# Substitutions in a minibinder against ThiS

The target is the thiamine biosynthesis protein ThiS from Oleispira.

Target sequence: MKISINGISYEVDSSSSITQALEESNRSLAKQNNDQPNEQRKPNDFVIALNQTFVPRSQYSSTQLQDNDVIELLSPMAGG

Starting binder sequence: GWSVSVYDENGNEVAYAEAELAERASGEPVTVFEFEDKNGEVPLVVAVPPYMTEASLRRVRDEVAAFYPGHTVEIYEN

All structures and binding changes here are computed predictions, not measurements.

## Step 1: L21->A + V32->D

With L21->A + V32->D, binding is expected to fall sharply relative to the starting design, which remains the parent. In that design, binder L21 lies against target M77, and binder V32 against target V47. The variant cannot be placed reliably, so its contacts are unknown. Trimming one hydrophobic side chain and making another charged plausibly undermines both patches, though the effects cannot be separated.

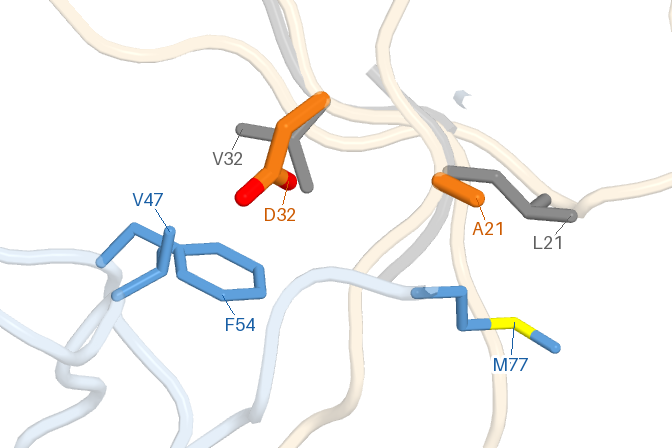
L21->A + V32->D laid onto the parent's pose, with old side chains gray, new ones orange, and target V47, F54 and M77 blue. The close-ups each come from a single predicted structure, whose polar contacts are dashed; the discussion ignores those that don't recur across predictions.

## Step 2: V45->G

Predicted affinity decreases following V45->G, so the parent stays. Binder V45, on strand 5, rests against target F54 and P56, while the glycine variant has no dependable bound arrangement. Glycine removes the side chain that covers this hydrophobic surface, and its flexibility may also loosen the strand.

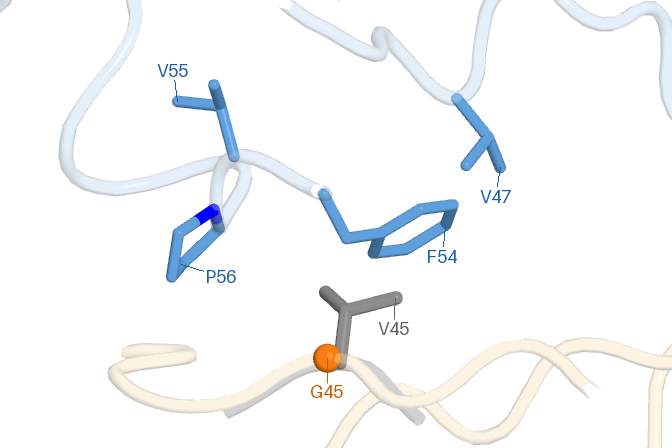
V45->G beside target V47, F54, V55 and P56.

## Step 3: E20->V + L21->P

Modeling suggests that with E20->V + L21->P the binder retains about the same affinity, and the pair is not kept. On strand 3, binder E20 leans on target P76, whereas valine only grazes target P76 and A78. Proline at binder position 21 preserves both the packing and the backbone hydrogen bond with target M77, which may explain the tolerance.

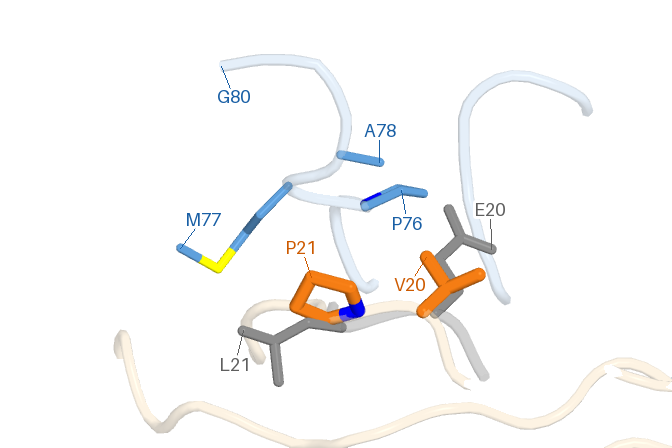
E20->V + L21->P near target P76, M77, A78 and G80.

## Step 4: L21->Y

When L21->Y is modeled, the complex is stabilized, and this variant becomes the parent. Tyrosine keeps the backbone hydrogen bond to target M77 but gives up the packing there.

The surrounding interface shifts. Binder A22 now meets target L74, binder R24 moves from target L74 to F54, and binder V42 gains a backbone-to-backbone hydrogen bond with target S58. Meanwhile, binder E23 loses its backbone bond to target S75, and binder A25 leaves target N6. The benefit may come from this resettling, since the ring itself adds no contact.

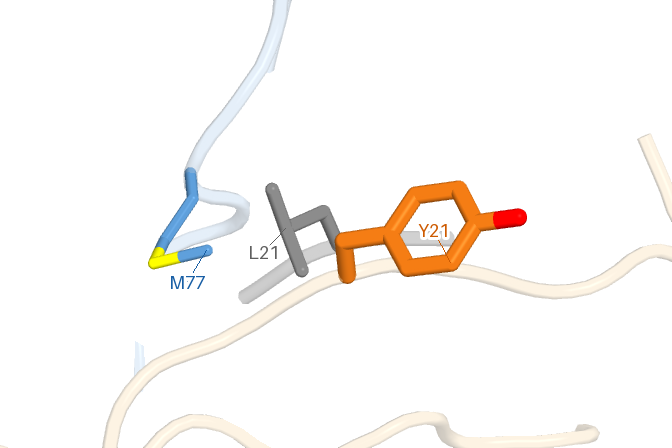
L21->Y next to target M77.

## Step 5: E23->G + A47->P

Once E23->G + A47->P is introduced, binding is expected to drop far below that of the parent, which is retained. In the parent, binder E23 contacts target M77 and binder A47 contacts target F54. No trustworthy placement emerges for the variant. Both positions sit in strands, where glycine adds flexibility and proline removes a backbone hydrogen bond donor, so either could disturb the sheet.

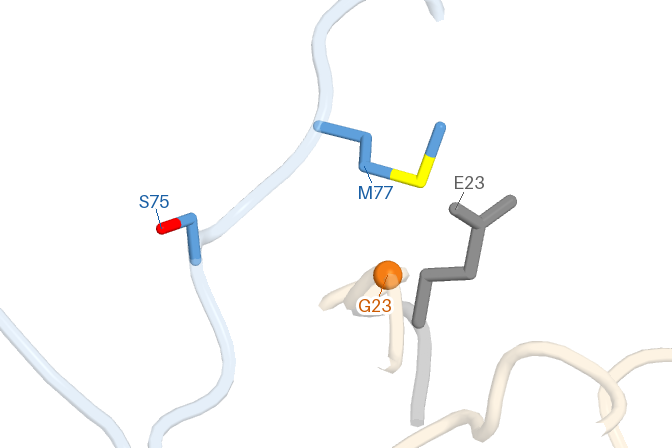
E23->G with target S75 and M77.

## Step 6: L44->Q + A47->P

Computed affinity falls steeply following L44->Q + A47->P, and the pair is discarded. Locally, little changes: binder position 44 still skims target P56, and position 47 still meets target F54. Elsewhere, gains include a salt bridge from binder E20 to target R57, while losses include the contacts of binder E41 with target S58 and binder V42 with target R57.

These trades do not clearly explain so large a drop. The strand proline, shared with step 5, is a reasonable suspect, but neither step isolates it.

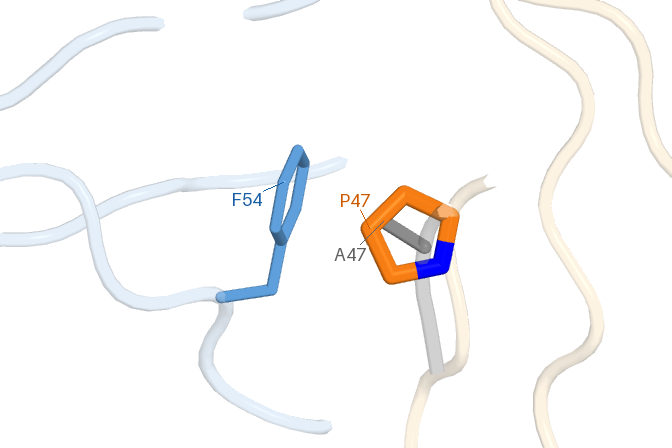
A47->P beside target F54.

## Step 7: Y21->L + A22->F

Modeling suggests that the binder gains affinity with Y21->L + A22->F, making this the new parent. Where binder A22 reaches only target L74, phenylalanine spreads across target V47, L74, S75 and P76. The restored binder L21 again lies against target M77, and binder E23 recovers its backbone bond to target S75, although binder V42 loses some contact with target R57 and S58.

This variant differs from the starting design only by A22->F, so its advantage over the start belongs to phenylalanine. The ring probably covers a largely nonpolar patch that alanine is too small to fill.

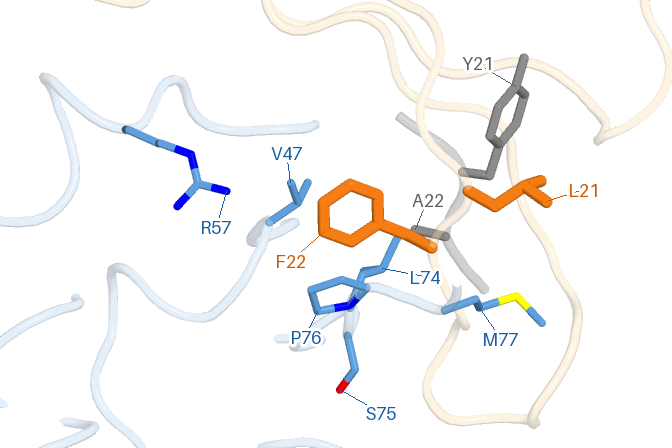
Y21->L + A22->F among target V47, R57, L74, S75, P76 and M77.

## Step 8: L21->I + E34->Y

When L21->I + E34->Y is modeled, the complex is strongly destabilized, and the parent stands. Isoleucine keeps leucine's contacts with target M77. On strand 4, binder E34 forms a salt bridge with target R57; tyrosine gives this up while adding contact with target P56 and a hydrogen bond to target Y60. The charge pair may matter more than those additions, though isoleucine could contribute to the loss.

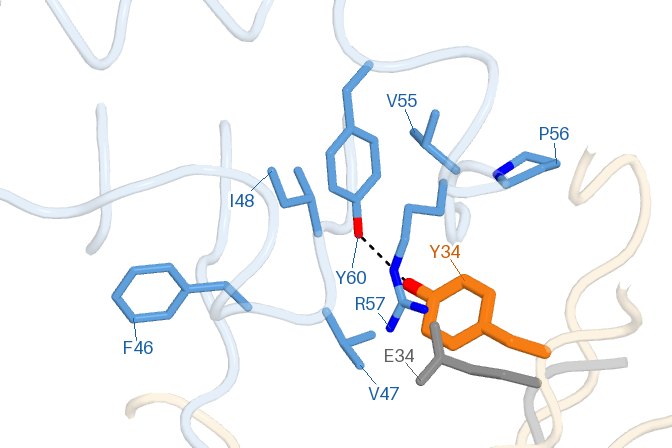
E34->Y surrounded by target residues including V47, P56, R57 and Y60.

## Step 9: A55->D + A65->R

With A55->D + A65->R, binding is expected to stay level with the parent, and neither substitution is carried forward. Both positions lie on the binder's helix 1 and make no persistent target contact before or after, which probably explains why the new charges matter so little.

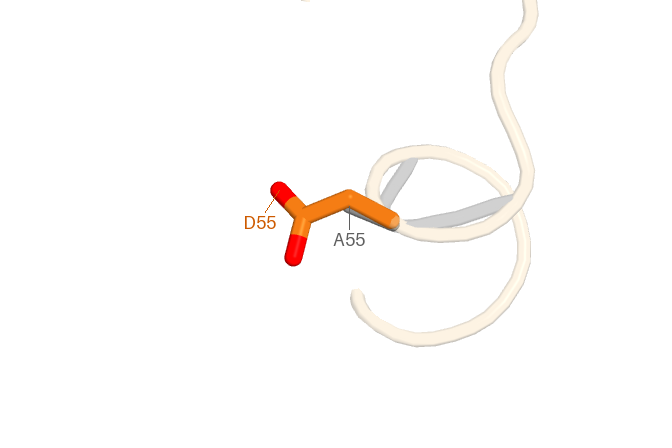
A55->D, with no target residue close enough to draw.

## Step 10: E23->Y + A25->H

Predicted affinity decreases greatly following E23->Y + A25->H, so the parent is unchanged. Binder Y23 keeps the backbone bond to target S75 and the contact with target M77. In the adjoining loop, binder H25 adds a hydrogen bond to the backbone of target N6 and keeps its backbone bond to target E72, but no longer nestles against that residue. These modest changes leave the size of the loss unexplained.

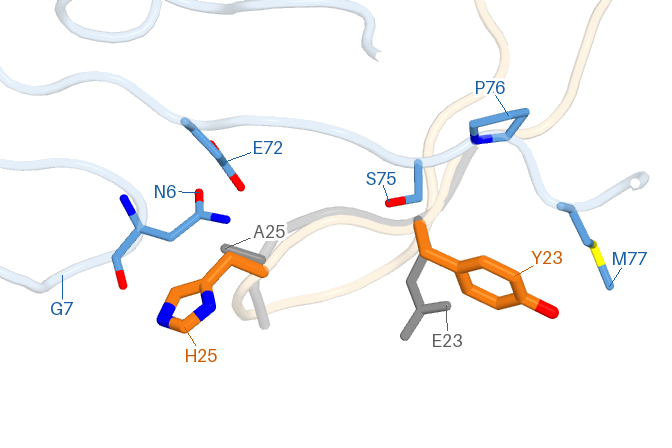
E23->Y + A25->H near target N6, E72, S75 and M77.

## Step 11: F22->Y + V45->W

Modeling suggests that F22->Y + V45->W costs the binder much of its affinity, and the pair is dropped. Binder Y22 retains phenylalanine's contacts and adds a hydrogen bond to target R57. Binder W45 extends beyond target F54 and P56 to V47 and R57. However, binder V32 loses its packing against target V47, as does binder E34 against target R57. The larger side chains may be crowding out useful neighbors, with either or both responsible.

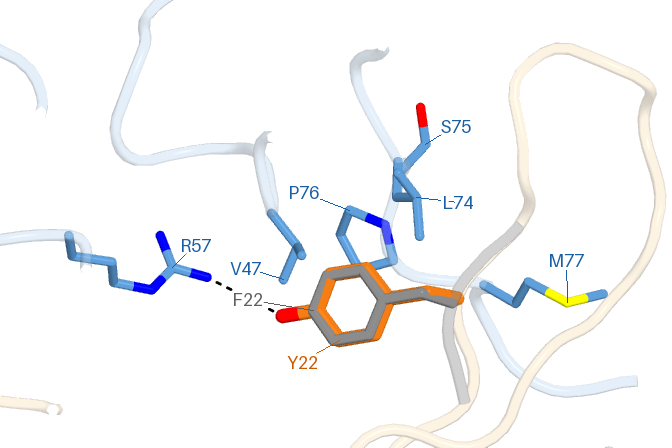
F22->Y with target V47, R57, L74, S75 and P76.

## Step 12: P29->D

When P29->D is modeled, the complex is destabilized, so proline stays. Binder position 29, on strand 4, touches target M77 with either side chain, and binder P43 gains contact with target P56. No lost contact accounts for the result. A carboxylate may be a poor neighbor for methionine, or proline's rigidity may help hold the local shape.

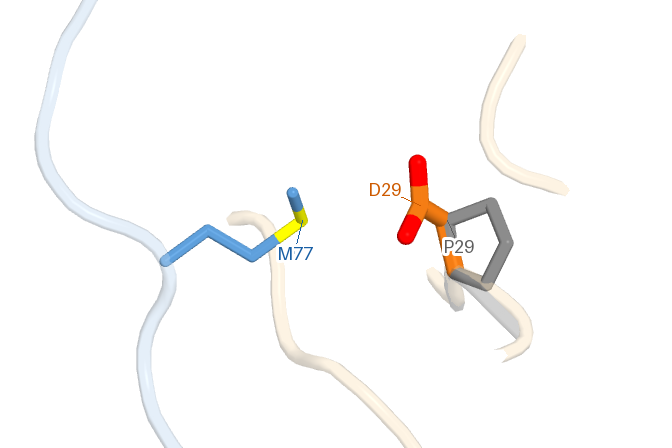
P29->D beside target M77.

## Step 13: F22->I + E34->L

With F22->I + E34->L, binding is expected to be far weaker than the parent's, and the variant is set aside. Binder I22 reaches the same target residues as phenylalanine, plus F54. Binder L34 stays against target V47 but loses both the salt bridge and the packing with target R57. Along strand 3 and its loop, binder E23, R24 and A25 also shed contacts with target S75, E72 and N6, respectively.

As in step 8, removing binder E34 accompanies a large loss, but again a second substitution could share the blame.

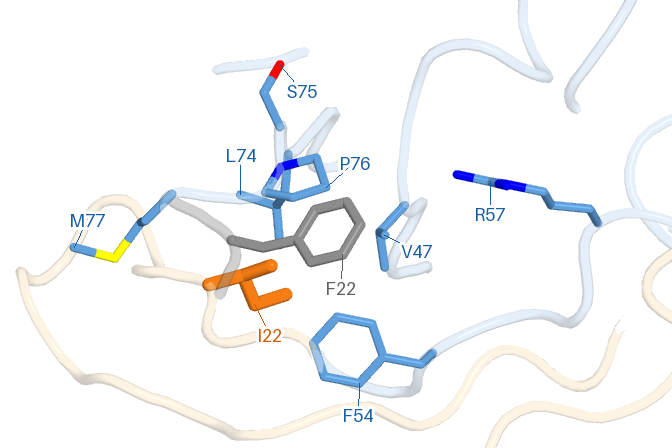
F22->I among target V47, F54, L74, S75 and P76.

## Step 14: E41->D + L44->A

Computed affinity increases following E41->D + L44->A, and both substitutions enter the parent. Before and after, binder position 41 only brushes target S58, and position 44 only brushes target P56. The change appears between them, where binder V42 gains backbone-to-backbone hydrogen bonds with target R57 and S58 and settles against R57. The shorter side chains may let this loop seat better, though neither can be credited alone.

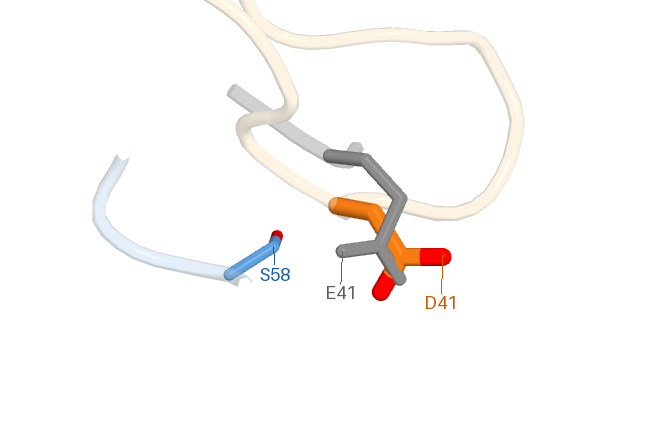
E41->D near target S58.

## Step 15: A25->P + P43->V

Modeling suggests that affinity holds roughly steady with A25->P + P43->V, so the parent is kept. Binder P25 still sits against target N6 and E72 but loses the backbone bond to E72, consistent with proline lacking an amide hydrogen. Binder R24 also loses packing there. Position 43 remains peripheral, while binder V42 trades its backbone bond with target R57 for contact with target P56. These changes appear either to balance or to matter little.

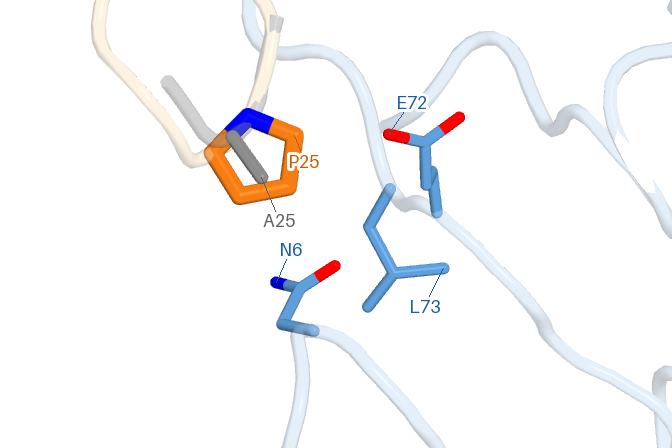
A25->P beside target N6, E72 and L73.

## Step 16: V30->L

When V30->L is modeled, the complex is essentially unaffected, and valine stays. On strand 4, binder V30 makes only glancing contact with target L74. The longer leucine reaches target F54, but binder R24 loses contact with target L74, possibly canceling the gain.

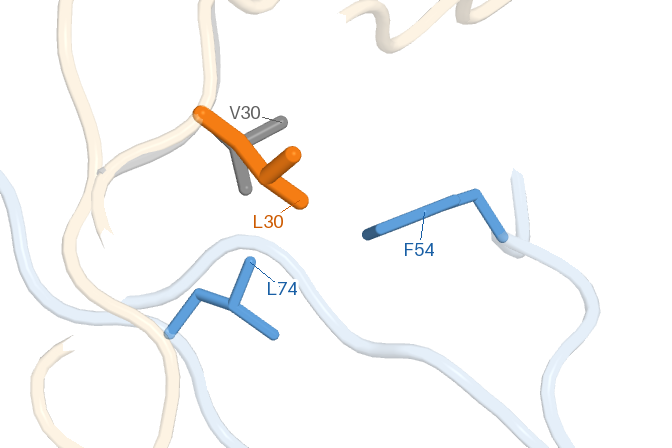
V30->L with target F54 and L74.

## Step 17: P43->V

With P43->V alone, binding is expected to match the parent's, and the substitution is not adopted. Either side chain sits at the fringe of target P56, S58 and Q59. Binder V42 makes the same trade as in step 15, tying that shift to P43->V. Comparing the two steps also suggests that A25->P has little effect.

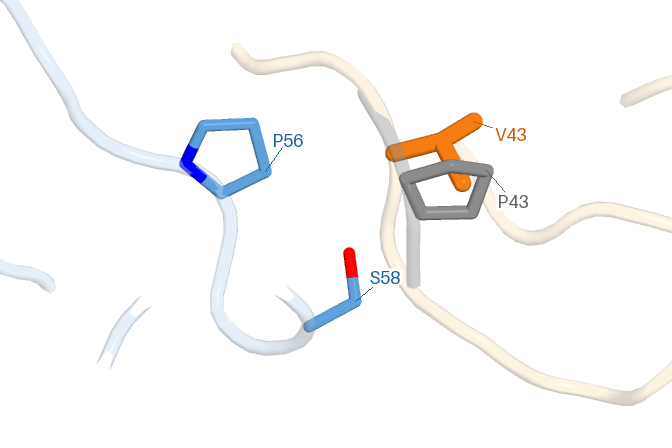
P43->V near target P56 and S58.

## The resulting design

The best design comes from step 14 and carries A22->F + E41->D + L44->A relative to the start. It is predicted to bind far better than the starting design, with a confidently modeled interface.

Final binder sequence: GWSVSVYDENGNEVAYAEAELFERASGEPVTVFEFEDKNGDVPAVVAVPPYMTEASLRRVRDEVAAFYPGHTVEIYEN

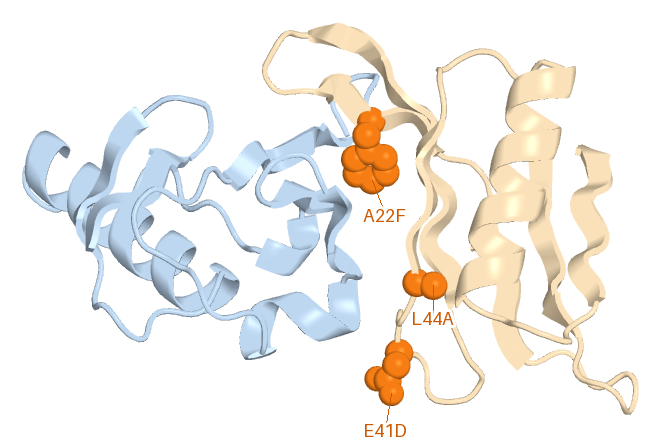
The whole final complex, with the target pale blue, the binder pale orange, and A22->F + E41->D + L44->A as orange spheres.

## What ThiS wants from a binder

The predictions favor a hydrophobic center flanked by backbone hydrogen bonds. Phenylalanine at binder position 22 is the best-supported choice, covering target V47 and L74 through P76. Around it, compact nonpolar side chains at binder V32, V45 and A47 meet target V47, F54 and P56, while binder P29 is preferred over aspartate beside target M77.

On one flank, the backbones of binder L21 and E23 pair with target M77 and S75, and position 21 accepts some side-chain variety. On the other, binder V42 bonds to the backbone of target R57 and S58, an arrangement favored with binder D41 and A44 together. Salt bridges join binder R24 to target E72 and binder E34 to target R57. An acid at position 34 looks worth keeping, although that evidence comes from paired substitutions.

The predictions disfavor glycine at binder position 45. They also disfavor combinations that put glycine at binder position 23, proline at 47, a charge at 32, or extra bulk at 23 and 25 or at 22 and 45. Added contacts alone are a poor guide, especially when they displace existing packing or a salt bridge.